User: My target is a helix-turn-helix type 11 domain-containing protein from an unclassified Sporosarcina, possibly just one domain of it.

Target sequence: MTHYLTKHARFTNQIELHAAVHEHIDMHWRAINKTDRTVLELLHSCSVDYLAAHISHQEMQKKLKMSNSTVRRTLRKLEKLRIIQRIPFVKPELSGLGANIYVILPVAV

Starting minibinder, 83 residues: QEMTPEERERLAERRQRRLIREFKKVKGKQKKKFEKRLKRQLKEGLISPAEAERRRRAFRDFYARSLPQMIESQRRKAEREAQ

What is the site like?

Model: It is mostly helical. The binder's two helices cover the target's Q14, I15, H18, A19 and H22, reach its acidic E23 and D26 and nearby W29, and extend to D49 in a loop. Every structure and binding outcome here comes from computation, with nothing measured.

User: Taking the starting design as the baseline, does S to A at binder position 66 bind more tightly or more loosely?

Model: More tightly, in the prediction. In the second helix, S66 hydrogen-bonds to the target's H18 and rests against it. Alanine keeps only the packing, so the hydroxyl seems dispensable, and alanine's preference for helices may help. This mutant becomes the baseline.

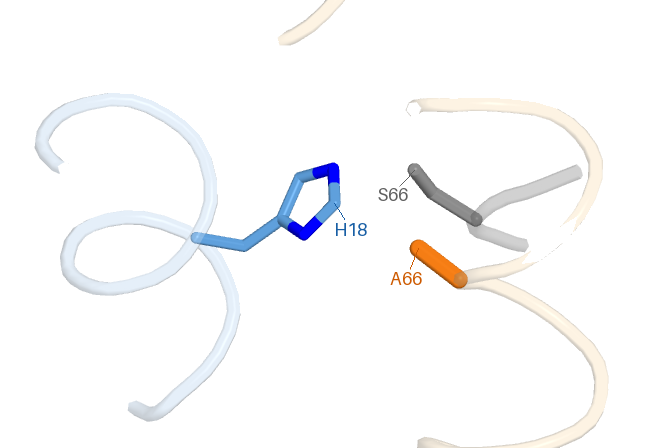
S to A at position 66 beside target H18, with the old side chain gray, the new one orange and target residues blue. Throughout, dashed lines are the polar contacts of just the one model drawn; the text counts only contacts that most of the models share.

User: Is binding lower or higher after Y to F at position 63?

Model: Neither; it is predicted to be essentially the same. Both rings lie against the target's H18 and H22, and phenylalanine also touches A19. The ring appears sufficient without its hydroxyl. The baseline keeps Y63.

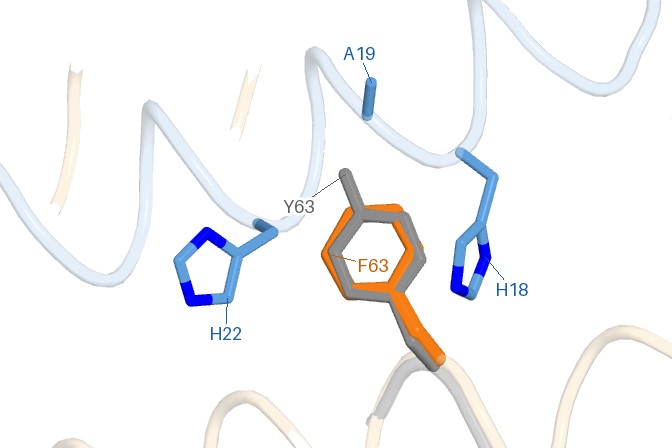
Y to F at position 63, with target H18, A19 and H22.

User: Can I order Q to E at position 30 without losing binding?

Model: Yes, predicted binding holds steady. This first-helix residue sits against the target's A19 either way. Glutamate brings a negative charge near the target's E23, apparently at little cost, but the baseline stays.

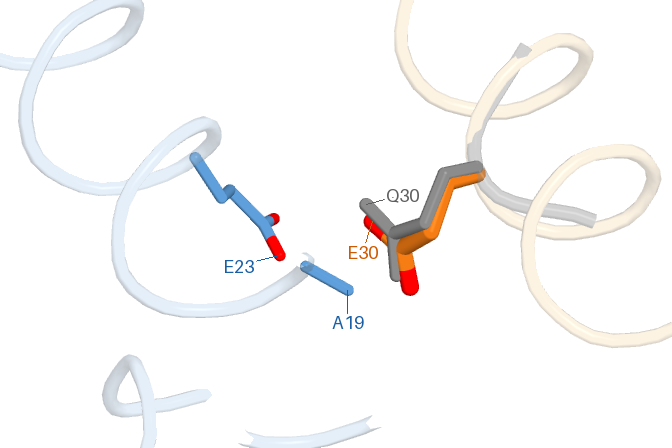
Q to E at position 30, with target A19 and E23.

User: With L to Y at position 19, is binding tightened or loosened?

Model: Loosened, going by the model. Both first-helix side chains contact the target's I15. Elsewhere, binder S73 gains a hydrogen bond to target Q14, while binder Y63 leaves target H22. The bulkier, more polar ring may shift the fit, and L19 stays.

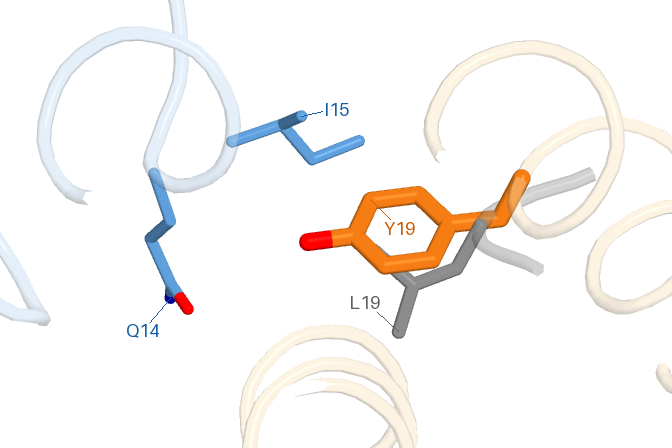
L to Y at position 19, with target Q14 and I15.

User: Does Q to E at position 30 with Q to R at position 41 bind more tightly or more loosely?

Model: Neither; it is expected to bind about as well. E30 again sits on the target's A19, near E23. Binder Q41, in the first helix, only grazes target W29, whereas arginine packs against it, forms a salt bridge with target D26 and hydrogen-bonds to that residue's backbone. These contacts bring no net gain, so neither substitution is kept.

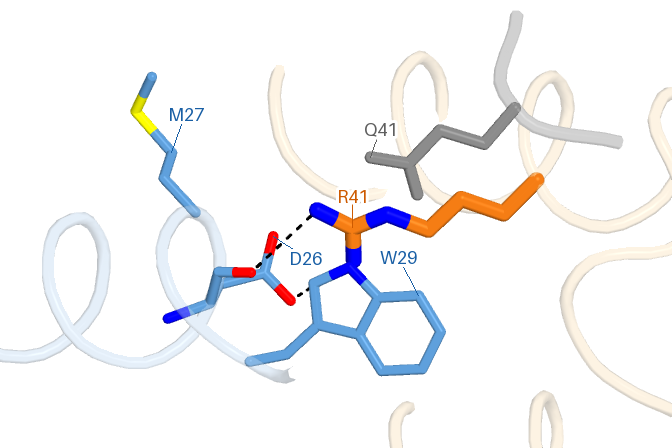
Q to R at position 41 in the double mutant, with target D26, M27 and W29.

User: Is binding lower or higher with Q to R at position 41 alone?

Model: Essentially the same, as computed. Arginine makes the same new contacts with the target's D26 and W29. Binder R37 and R55 already pair with D26, so another positive charge may be redundant. Q41 stays.

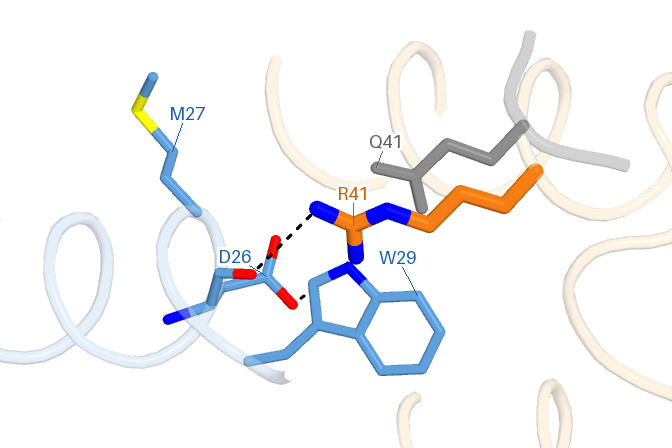
Q to R at position 41 alone, with target D26, M27 and W29.

User: Can I order Q to E at position 30 with A to D at position 58 without losing binding?

Model: Yes, binding is predicted to improve. E30 sits as before. In the second helix, A58 has no lasting target contact, but aspartate forms a salt bridge with the target's R37. Binder F62 also gains contact with target E41, and binder R76 pairs with target D49, although binder R65 comes near the like charge of target R37. Since E30 alone is neutral, D58 plausibly helps, but it is untested by itself. Both enter the baseline.

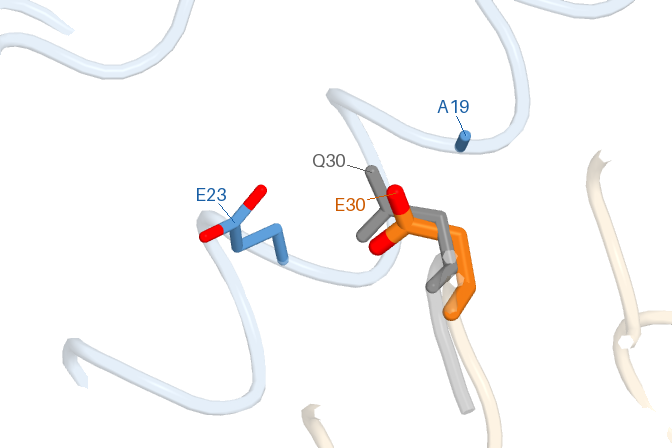
Q to E at position 30 in the mutant also carrying D58, with target A19 and E23.

User: With F to I at position 62, is binding tightened or loosened?

Model: Loosened, the prediction suggests. From the second helix, F62 spans the target's H18, V21, H22 and E41, with a backbone hydrogen bond to H18. Isoleucine retains only the H22 contact, probably because a short, branched side chain cannot cover that surface. F62 stays.

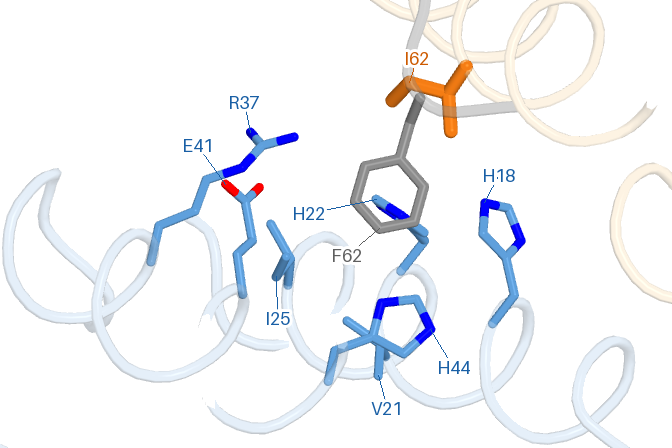
F to I at position 62, with target residues including H18, V21, H22 and E41.

User: Does V to A at position 26 bind more tightly or more loosely?

Model: Neither; modelled binding is about the same. Valine packs against the target's I15, which alanine hardly reaches. Binder L19 and F23 also cover I15 from the first helix, perhaps making up for it. The baseline keeps V26.

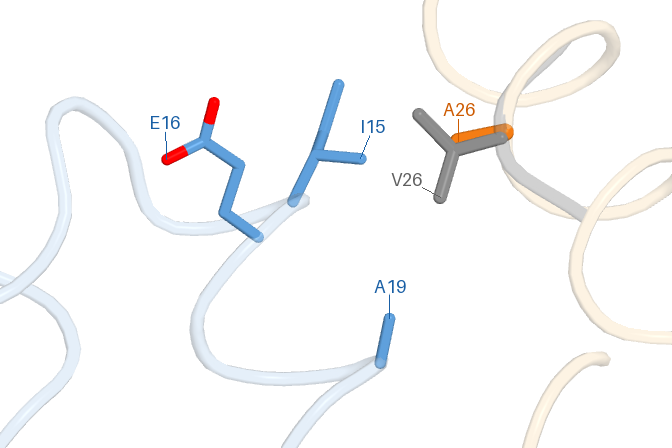
V to A at position 26, with target I15, E16 and A19.

User: Is binding lower or higher after R to E at position 55 with F to Y at position 59?

Model: Lower, by prediction. Both sit in the second helix. R55 pairs with the target's D26 and lies against W29; glutamate gives up both and merely brushes target R37. Y59 keeps phenylalanine's contact with target H22. Binder K33 and R37 also lose their salt bridges to target E23. Disturbed charge pairing could explain the drop, but the substitutions cannot be separated, and neither is kept.

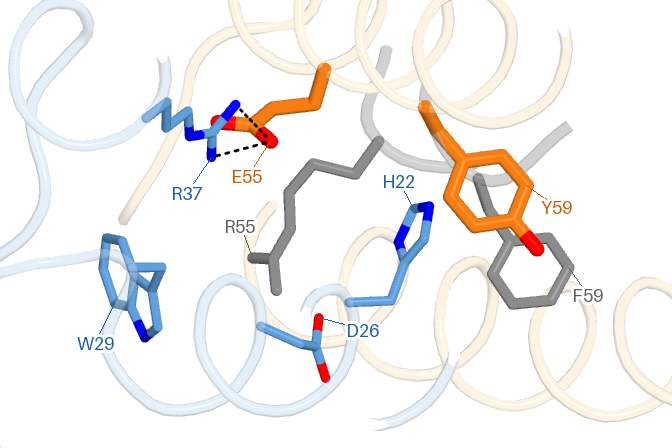
R to E at position 55 and F to Y at position 59, with target H22, D26, W29 and R37.

User: Can I order E to M at position 30 with R to D at position 55 without losing binding?

Model: Yes, binding is expected to hold. Methionine removes the negative charge near the target's E23 and extends the packing from A19 to H18 and H22. D55 has no stable target contact, and the salt bridges from binder R37 to target E23 and binder D58 to target R37 disappear. Better packing may offset these losses, or R55 may simply be dispensable. The baseline is unchanged.

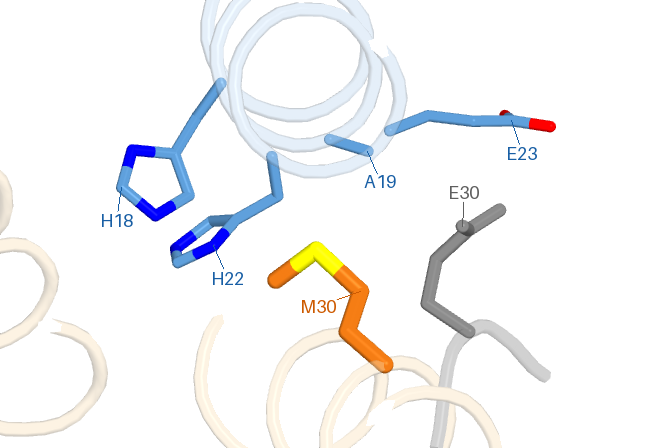
E to M at position 30 in the double mutant, with target H18, A19, H22 and E23.

User: With M to S at position 70, is binding tightened or loosened?

Model: Tightened, according to the model. In the second helix, M70 lies across the target's Q14, I15 and H18, with a backbone hydrogen bond to Q14. Serine packs only against Q14 but hydrogen-bonds to both Q14 and H18. Nearby, binder F23 gains contact with H18, and binder F62 trades target E41 for H44. A small polar residue may let the helix settle better against these polar partners. S70 joins the baseline.

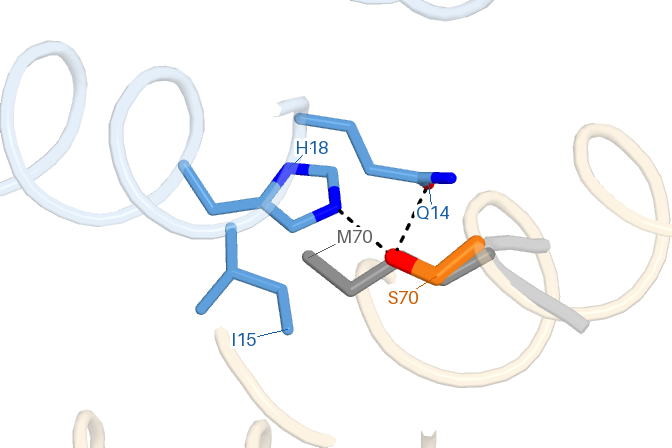
M to S at position 70, with target Q14, I15 and H18.

User: Does L to E at position 46 bind more tightly or more loosely?

Model: Neither, as far as the prediction shows. This residue, in the loop between the binder's helices, only skims the target's W29 and R30 in either form. Glutamate makes no salt bridge with R30, and L46 stays.

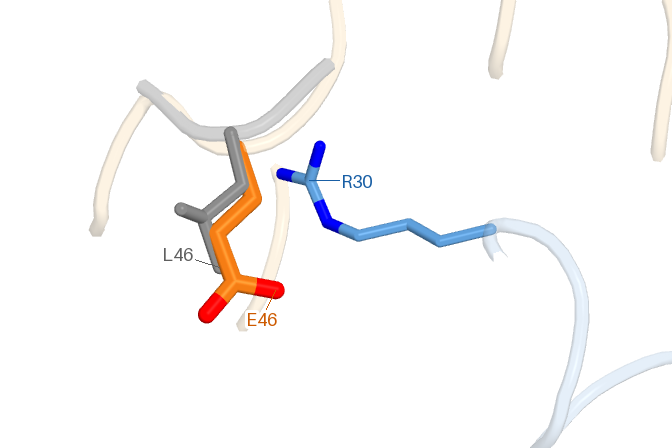
L to E at position 46, with target R30.

User: Is binding lower or higher after F to R at position 23?

Model: Much lower, as predicted. F23 packs against the target's I15 and H18, whereas the arginine mutant has no reliably modelled binding position. Burying a charge beside the nonpolar I15 is probably costly. F23 stays.

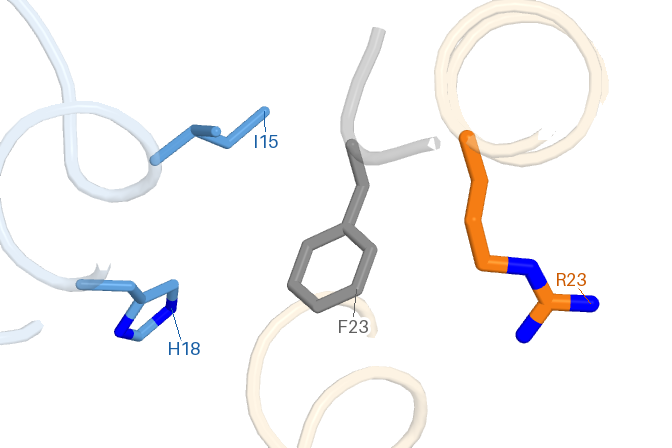
F to R at position 23, laid onto the baseline's pose, with target I15 and H18.

User: Can I order F to M at position 62 without losing binding?

Model: No, predicted binding drops sharply. Methionine still touches the target's H18, V21 and H22, exchanging H44 for I25, while binder S73 replaces Q69 against target V48. These modest changes do not explain so large a loss, though a flexible chain may be a poor substitute for a rigid ring. F62 stays.

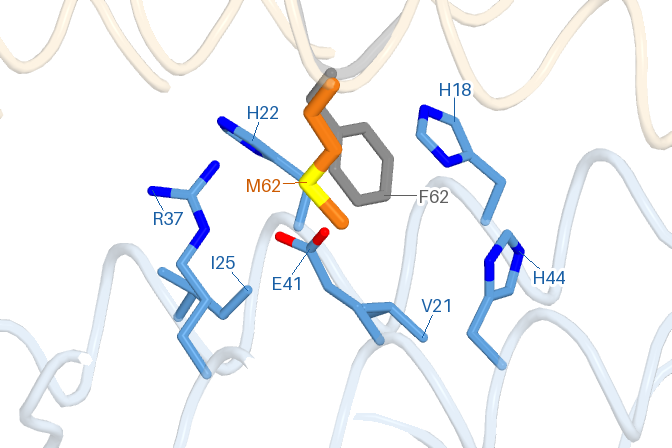
F to M at position 62, with target residues including H18, V21, H22, I25 and H44.

User: With F to M at position 59, is binding tightened or loosened?

Model: Seemingly neither, in the model. Methionine preserves the packing against the target's H22, and binder Q41 and L46 gain contact with target W29. A ring appears optional here, but the baseline keeps F59.

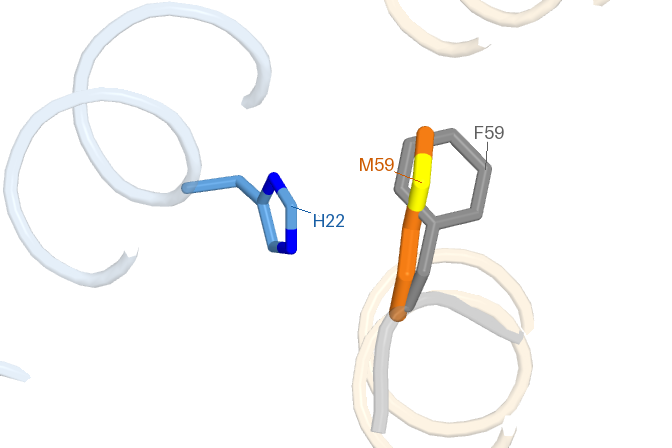
F to M at position 59, with target H22.

User: Does R to Y at binder position 37 bind more tightly or more loosely?

Model: Far more loosely, the computation indicates. From the first helix, arginine bridges the target's E23 and D26. With tyrosine, the model cannot place the binder with confidence, plausibly because a neutral ring cannot balance those acids. The arginine stays.

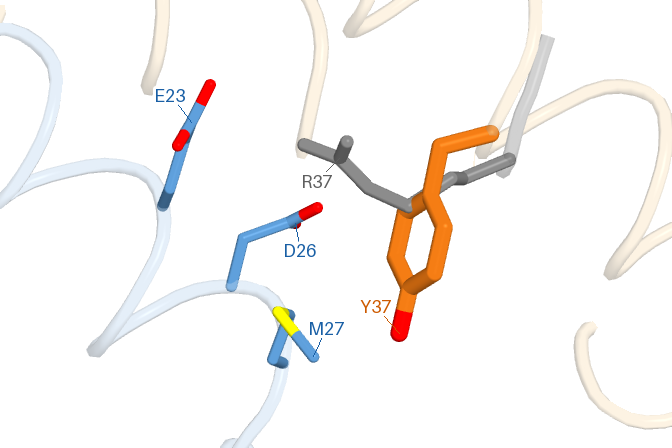
R to Y at binder position 37, with target E23, D26 and M27.

User: Is binding lower or higher after F to E at position 62 with Q to K at position 69?

Model: It is predicted to be much lower. F62 covers the target's H18, V21, H22 and H44, and Q69, further along the same helix, touches target V48. No dependable complex emerges for the mutant. Losing the ring fits the other results at position 62, but K69 may contribute. Neither is kept.

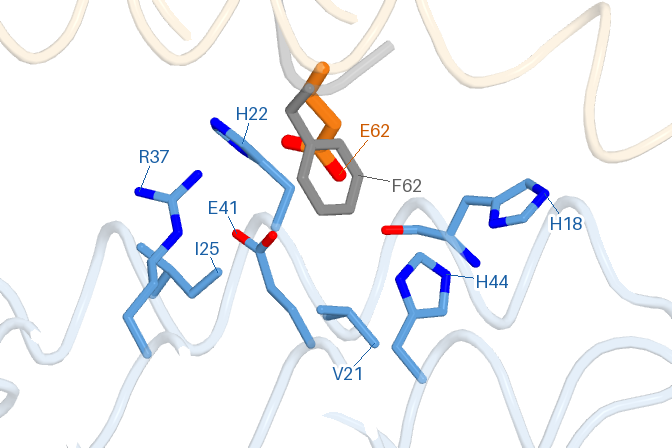
F to E at position 62 in the double mutant, laid onto the baseline's pose, with target residues including H18, V21, H22 and H44.

User: Which design is best overall, and what does this target want?

Model: The best carries S to A at position 66, Q to E at position 30, A to D at position 58 and M to S at position 70. Its modelled interface is confident, and its predicted binding is far better than the starting design's.

Final sequence: QEMTPEERERLAERRQRRLIREFKKVKGKEKKKFEKRLKRQLKEGLISPAEAERRRRDFRDFYARALPQSIESQRRKAEREAQ

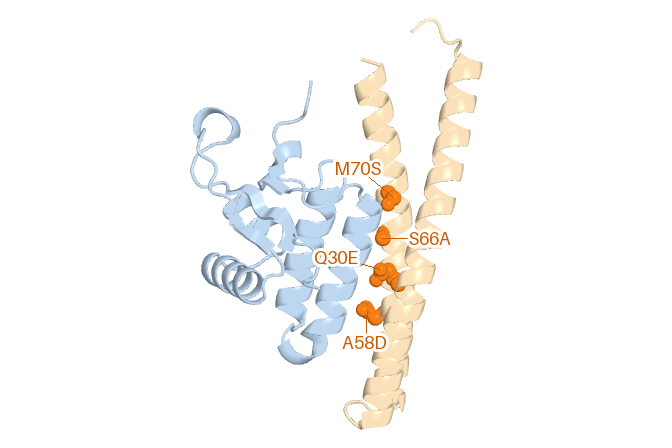
The final complex, with the target pale blue, the binder pale orange and side chains that differ from the start as orange spheres.

The predictions favor phenylalanine at binder position 23, against target I15 and H18, and at 62, across target H18, V21, H22 and H44. They favor arginine at 37 for the target's E23 and D26, and small residues beside target H18: alanine at 66 and hydrogen-bonding serine at 70. Aspartate at 58, facing target R37, looks useful, though it is only seen alongside another substitution. Binder positions 26, 30, 41, 46, 59 and 63 each tolerate at least one replacement.

The predictions argue against a positive charge at 23, tyrosine at 19 or 37, giving up the ring at 62, and combining E55 with Y59. Extra contacts alone, as with arginine at 41, do not ensure tighter predicted binding.